The surface this binder covers has two parts: an exposed β-strand and, beside it, a largely hydrophobic helical face. Both belong to 3-oxoacyl-[acyl-carrier protein] reductase from Halanaerobium, and the sequence used here may be just one domain of that enzyme.

The target sequence: MDLKIKGNSAIVTASSSGLGKAAAAALVKEGVNVVINGRDQQKLDSALKELNELNGGRVISCQGDITKKEDIKRLVKTAVDNFGRLDHLVTSAGGPPAKSFLETTEADWYDSYELLVMSVVRLIKESVEFLKKDGGGTIVNIT

The starting design, an 82-residue minibinder: GRDVVVENADEFREALRRAVESGEIVRITLDDPDMSPLEKAEVANSAAVELAASDPDGARYVTLQRIDPEGRVTVSVERLPN

Backbone model:
Amino acid sequence: MDLKIKGNSAIVTASSSGLGKAAAAALVKEGVNVVINGRDQQKLDSALKELNELNGGRVISCQGDITKKEDIKRLVKTAVDNFGRLDHLVTSAGGPPAKSFLETTEADWYDSYELLVMSVVRLIKESVEFLKKDGGGTIVNIT
Amino acid sequence: GRDVVVENADEFREALRRAVESGEIVRITLDDPDMSPLEKAEVANSAAVELAASDPDGARYVTLQRIDPEGRVTVSVERLPN
């Protein structure tokens, strides 16, 4: 356990399964309190149960769509209201396949931009004042 | 790894590209007094997305940014194996 981050607070997006869930698990084992996020409540409930069995930091969930500005605001508020601080963002929105840039429609490109770029920008914007506190913070982006 | 300081977004993108091509772990500080912490974080994020999108093997990338209380941003990027 890294005692320098024990008691810190993190948001991990797209964390009901896959790499996001694995990242959340790693933070919980270090004693970090974590908000997990995803659109599918059943997957979130399952992940929440599994992660709280690790006997580390606290885990809570916040269902939401990270392409929606209000869901981003609620996600950050959930972390701050429940844990009193926000030190780490771990973002995972899936990497774009190379082919999607070559053959996408204009609408597909806009949707990809919202998911891959704007979701992260909005999350950082809502979080930056908290990330700067307590000696600074970190952002990890998995593309 | 080594530390690199760059003074603008173009230098940042080039330093990031070179670090990935070489496989070297490099910490890159974007020291542009005209950029806000948010603008620096936006450059780091967009650069990582561009690298992932242009990767011929479809590799994923992990970007670590550190933001200090003064708003300075330091970035490192690692290409994950397929």
């Amino acid at each position: 356990m890294d005692l320098k981050i024990k008691g810190n607070s993190a948001i991990v997006t797209a964390s009901s399964s896959g790499l996001g869930k694995a990242a959340a698990a790693a933070l919980v084992k270090e004693g970090v309190n974590v908000v997990i996020n995803g659109r599918d409540q059943q997957k979130l409930d399952s992940a929440l149960k599994e992660l709280n069995e690790l006997n580390g930091g606290r885990v809570i969930s916040c269902q939401g769509d990270i392409t929606k500005k209000e869901d981003i605001k609620r996600l950050v508020k959930t972390a701050v209201d429940n844990f009193g601080r926000l030190d780490h963002l771990v973002t995972s929105a899936g990497g774009p396949p190379a082919k999607s840039f070559l053959e996408t429609t204009e609408a597909d490109w806009y949707d990809s931009y919202e998911l891959l770029v704007m979701s992260v920008v909005r999350l950082i914007k809502e979080s930056v004042e908290f990330l700067k506190k307590d000696g600074g913070g970190t952002i990890v982006n998995i593309t | 790894g080594r530390d690199v300081v760059v003074e603008n977004a173009d230098e940042f993108r080039e330093a990031l590209r070179r670090a990935v091509e070489s496989g070297e772990i490099v910490r890159i500080t974007l020291d542009d007094p005209d950029m806000s912490p948010l603008e620096k974080a936006e450059v780091a994020n967009s650069a990582a997305v561009e690298l992932a999108a242009s990767d011929p093997d479809g590799a994923r990338y992990v970007t670590l940014q550190r933001i200090d209380p003064e708003g300075r941003v330091t970035v490192s990027v690692e290409r994950l194996p397929n």

All structures and binding outcomes here are computer predictions, not measurements.

At the start, the binder's third strand runs along the target's strand, with binder Y61, T63, Q65 and I67 making backbone hydrogen bonds to target T143, N141, I139 and G137, respectively. The binder's second helix lies across target V117, V120, V121, I124 and K125. Each variant below mutates the best binder so far, called the reference, and is compared with it.

Is predicted binding stronger or weaker with G71->Q? Much weaker. Binder G71, on the fourth strand, only grazes target K132, and with glutamine there the complex cannot be modelled reliably. So light a contact explains little, though the fold may need glycine's small size or flexibility here.

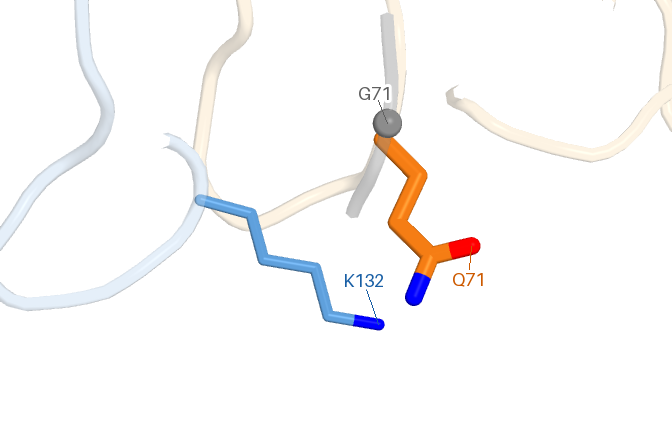
G71->Q near target K132, with the old side chain in gray, the new one in orange and the target in blue. Here and below, any dashes link polar atoms that lie close in one sampled model; the discussion ignores those that don't recur across predictions.

Would N45->V + T63->A hurt how the binder sticks? Yes, it is predicted to hurt. On the binder helix, valine keeps asparagine's contact with target V120 and adds target V117 and N141. On the strand, alanine preserves the backbone bond to target N141 and packs against it, while binder Q65 gains a hydrogen bond to the same residue. These added contacts don't explain the loss, but removing two polar side chains beside a target asparagine may carry a cost.

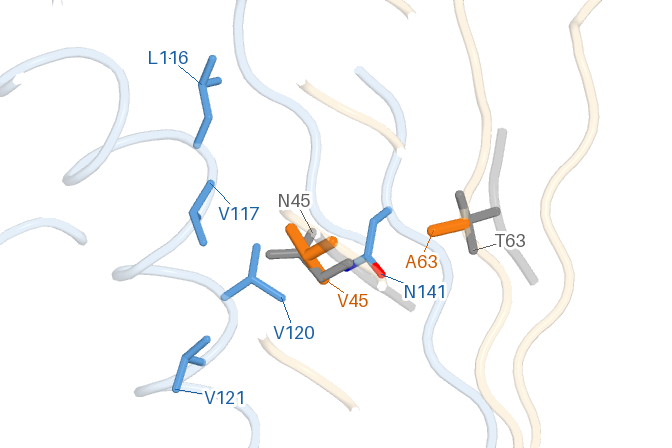
N45->V + T63->A with target V117, V120 and N141.

Does V62->M + Q65->N improve binding? No, it is predicted to be neither better nor worse. On the binder's pairing strand, position 62 trades contact with target I142 for target V140. The shorter amide at 65 retains both the backbone bond and the packing with target I139, and binder T63 gains a hydrogen bond to target N141. The intact pairing may be why little changes, and the starting design remains the reference.

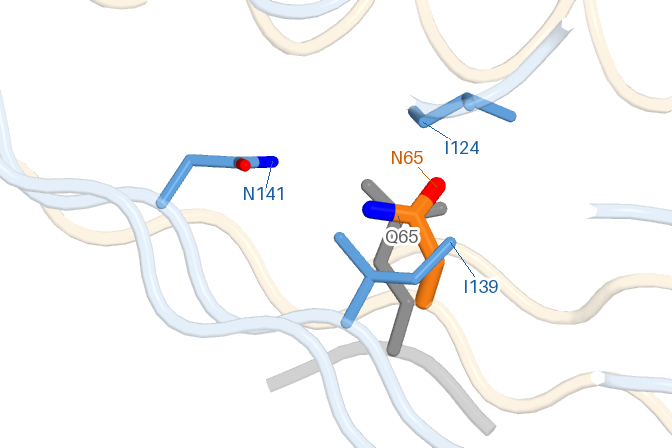
Q65->N with target I124, I139 and N141.

What is the net effect of Y61->G? A large predicted loss in binding. Binder Y61 holds one end of the strand pairing through backbone hydrogen bonds to target T143, and the variant has no dependable bound structure. Glycine could make those same bonds, which suggests that the tyrosine side chain helps hold the strand in shape.

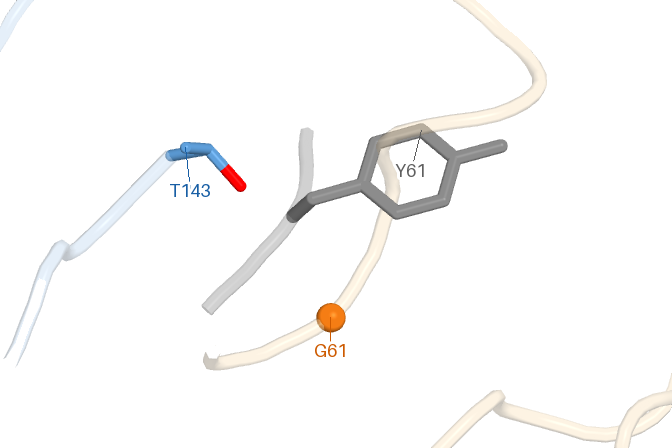
Y61->G beside target T143.

True or false: R66->L + I67->F changes binding very little. False; predicted binding deteriorates sharply. In the reference, binder R66 rests against target T138 and binder I67 pairs with the backbone of target G137. With both mutated, the binder's placement becomes uncertain. A rigid ring may fit poorly at 67, or the long, charged arginine may be missed, but this variant cannot separate the two.

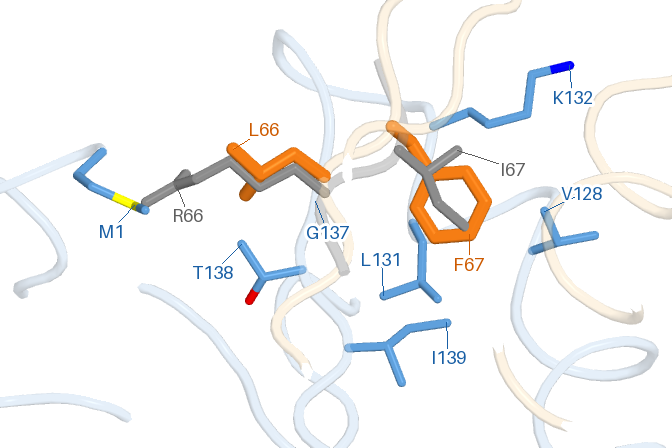
R66->L + I67->F with target V128, L131, K132, G137, T138 and I139.

Does A48->L + D68->G make the binder stickier? No, it is modelled as less sticky. Leucine on the binder helix packs against target T143, which alanine hardly reaches. Position 68, at the end of the pairing strand, only brushes target K132 and G136 before and after. The contacts show no reason for the loss, though the aspartate may support the binder's local structure.

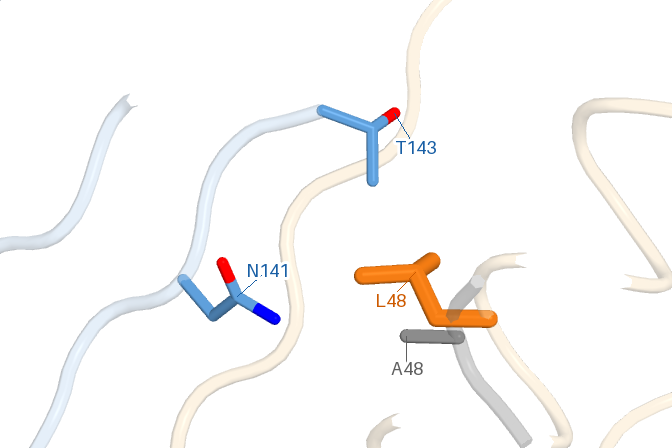
A48->L with target N141 and T143.

Stronger or weaker: which describes binding with R60->H + R66->E? Neither; it is predicted to be about equal. In the binder loop, histidine loses arginine's contact with target L19 but stays against target T143 and hydrogen-bonds to its backbone. Glutamate at 66 gives up packing on target T138, merely skimming it and neighboring G137. Neither positive charge seems essential, unless the two effects cancel. The reference is unchanged.

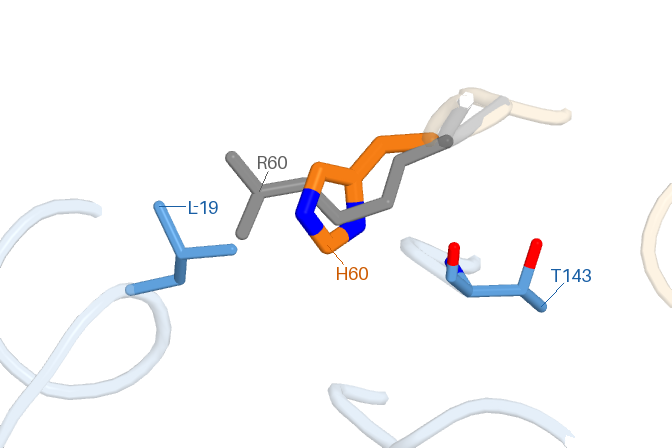
R60->H with target L19 and T143.

Would I67->P hurt the binder's hold on the target? Yes, it is predicted to hurt badly. Binder I67 shares a backbone hydrogen bond with target G137, and no convincing complex emerges with proline. Proline lacks a backbone NH and fits poorly in strands, so it plausibly disrupts the pairing while also removing a branched hydrophobic side chain.

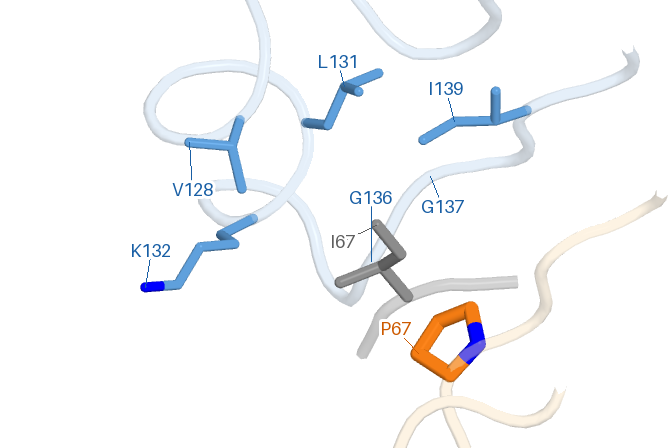
I67->P with target V128, L131, K132, G137 and I139.

Is Y61->H + G71->D an improvement? No, it is a severe regression in predicted binding. The reference has backbone bonds from binder Y61 to target T143 and a faint contact from binder G71 to target K132, whereas the variant cannot be placed with confidence. Other single mutations at both positions fare just as poorly, so either change could be responsible.

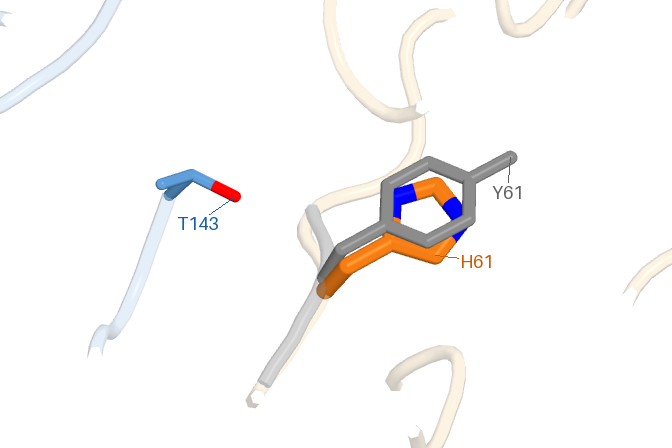
Y61->H beside target T143.

What does A41->F + L64->Y do to binding overall? It gives a predicted net gain. On the binder helix, phenylalanine keeps alanine's contact with target I124 and extends to target I139, which binder Q65 stops packing against. On the strand, tyrosine settles onto target V140, which leucine only skirts. Both rings probably cover hydrophobic surface more fully, although neither can be credited alone. This variant becomes the reference.

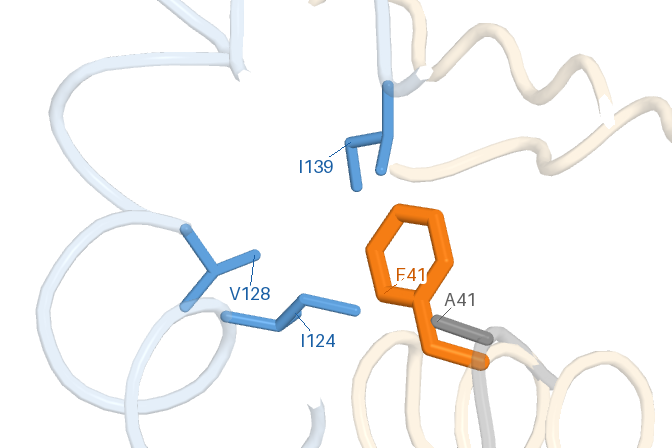
A41->F with target I124, V128 and I139.

True or false: Y61->V + I67->D makes little difference against the new reference. False; computed binding falls steeply, leaving no trustworthy bound arrangement. In the reference, binder Y61 bonds to target T143, while binder I67 pairs with target G137 and also packs against target L131 and K132. Aspartate likely suits that partly greasy spot poorly, and losing the tyrosine may add to the damage.

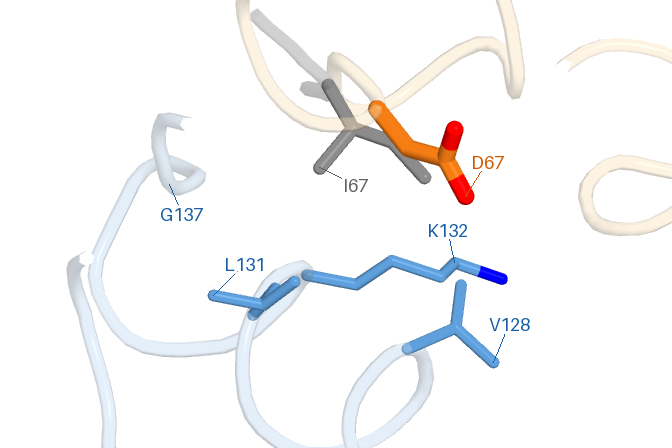
I67->D, overlaid on the reference's pose, with target V128, L131, K132 and G137.

Is the binder stickier with R60->F + P69->E? No, it is predicted to be far less sticky. These mutations sit in the loops flanking the pairing strand. Phenylalanine keeps the contact with target L19 but loses target T143, and glutamate stays against target G135 while adding a hydrogen bond to its backbone. Those small shifts hardly explain so large a drop; one possibility is that proline's rigidity shapes its loop.

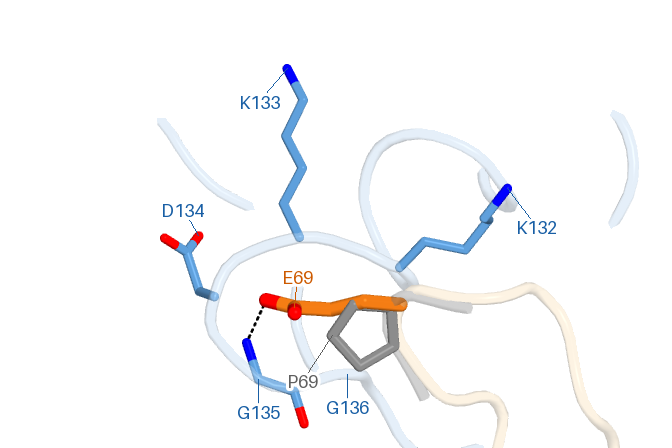
P69->E with target residues K132 through G136.

Does R60->V + Y61->S leave binding stronger or weaker? Far weaker, by prediction. Binder R60 had been lying against target L19 and T143, with binder Y61 bonded to the latter, but the variant finds no well-defined position on the target. Because position 60 accepts histidine in an earlier pair, suspicion falls on the missing tyrosine, though valine may contribute.

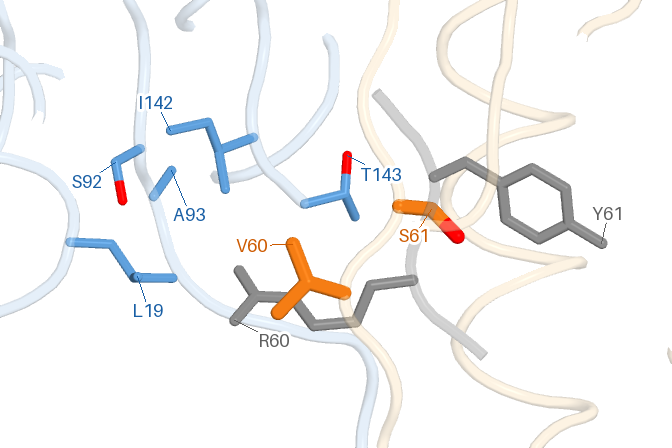
R60->V + Y61->S with target L19, I142 and T143.

Would D68->A hurt binding? Yes, the expected damage is large. Either residue makes only glancing contact with target K132 and G136, and the differences appear elsewhere. Binder F41 leaves target I124 and I139 for V120, and binder L38 loses target K125. Binder T63 gains a hydrogen bond to target N141, and binder Q65 regains packing against target I139. Together with the earlier glycine variant, this hints that D68 helps set the binder's geometry.

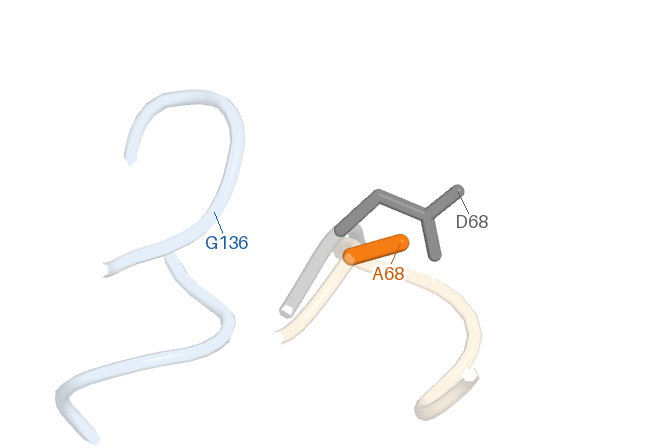
D68->A near target G136.

Does T63->Q represent an improvement? Yes, predicted binding improves. Position 63 keeps its backbone bond to target N141, so its own contacts don't explain the gain. Elsewhere, binder A53 now meets target W109, and binder Q65 packs against target I139 and hydrogen-bonds to target N141. The longer polar side chain may let the interface settle differently. Q63 joins F41 and Y64 in the reference.

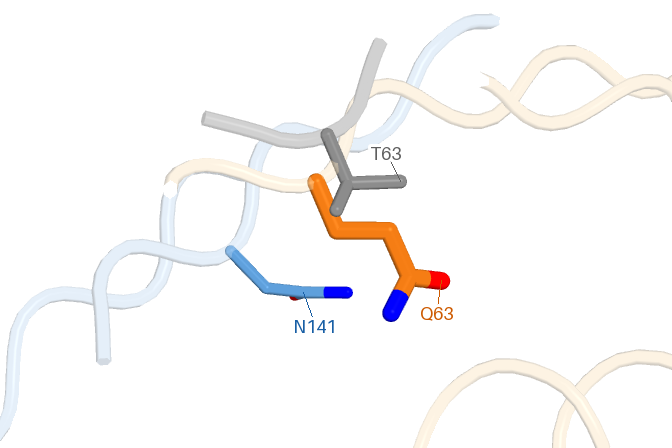
T63->Q beside target N141.

What is the net effect of L38->D + N45->Q? A gain in predicted binding. Both sit on the binder helix. Aspartate gives up leucine's contact with target I124 but stays against target K125 and forms a salt bridge with it. Glutamine retains the hydrogen bond that N45 now makes to target N141, and its extra length brings a bond to the backbone of target L116 and packing against target V117 and V120.

Nearby, binder F41 exchanges target I139 for V121 and V128, binder E42 swaps packing on target V121 for a hydrogen bond to target Y113, and binder A53 loses target W109. Charge pairing and longer reach are both plausible contributors, and the two mutations are carried forward together.

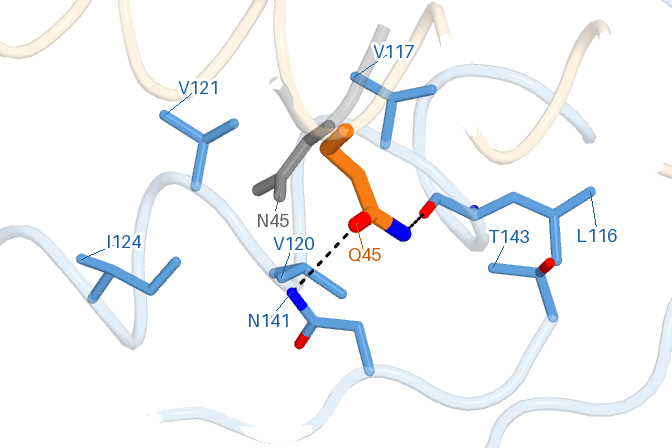
N45->Q with target L116, V117, V120 and N141.

The best design overall is therefore L38->D + A41->F + N45->Q + T63->Q + L64->Y. Its interface is modelled with confidence, and it is predicted to bind far better than the start.

The final sequence: GRDVVVENADEFREALRRAVESGEIVRITLDDPDMSPDEKFEVAQSAAVELAASDPDGARYVQYQRIDPEGRVTVSVERLPN

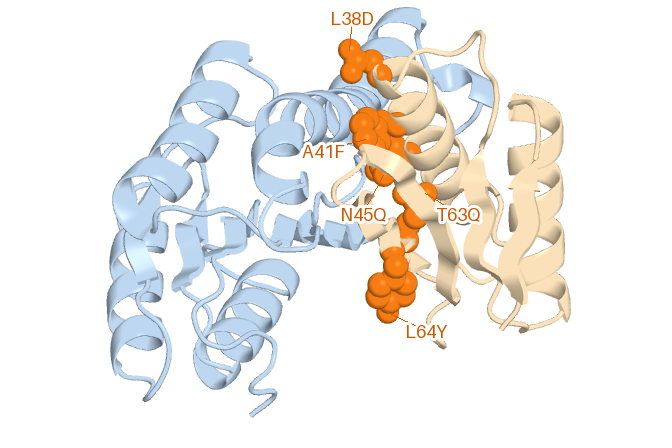
The whole final complex, with the target in pale blue, the binder in pale orange and the side chains that differ from the start as orange spheres.

So what does this target want from a binder? The predictions favor a well-formed strand that pairs binder positions 61, 63, 65 and 67 with target T143, N141, I139 and G137. They favor tyrosine at 61, glutamine at 63, whose side chain also bonds to target N141 in the final model, and isoleucine at 67 against target L131 and I139. Either amide appears acceptable at 65.

Around that strand, the predictions favor two pairs of side chains, each tested only as a pair. One is aromatic: binder position 41 over target V121, I124 and V128, and position 64 over target V140. The other is polar: an acid at binder position 38 facing target K125, and a long amide at 45 bridging target L116 and N141.

They argue against replacing binder Y61, D68 or G71, against proline at 67 and, less certainly, against a charge or ring at 67 or the loss of binder P69. Extra contacts alone do not ensure better predicted binding, and a residue that scarcely meets the target can still be worth keeping.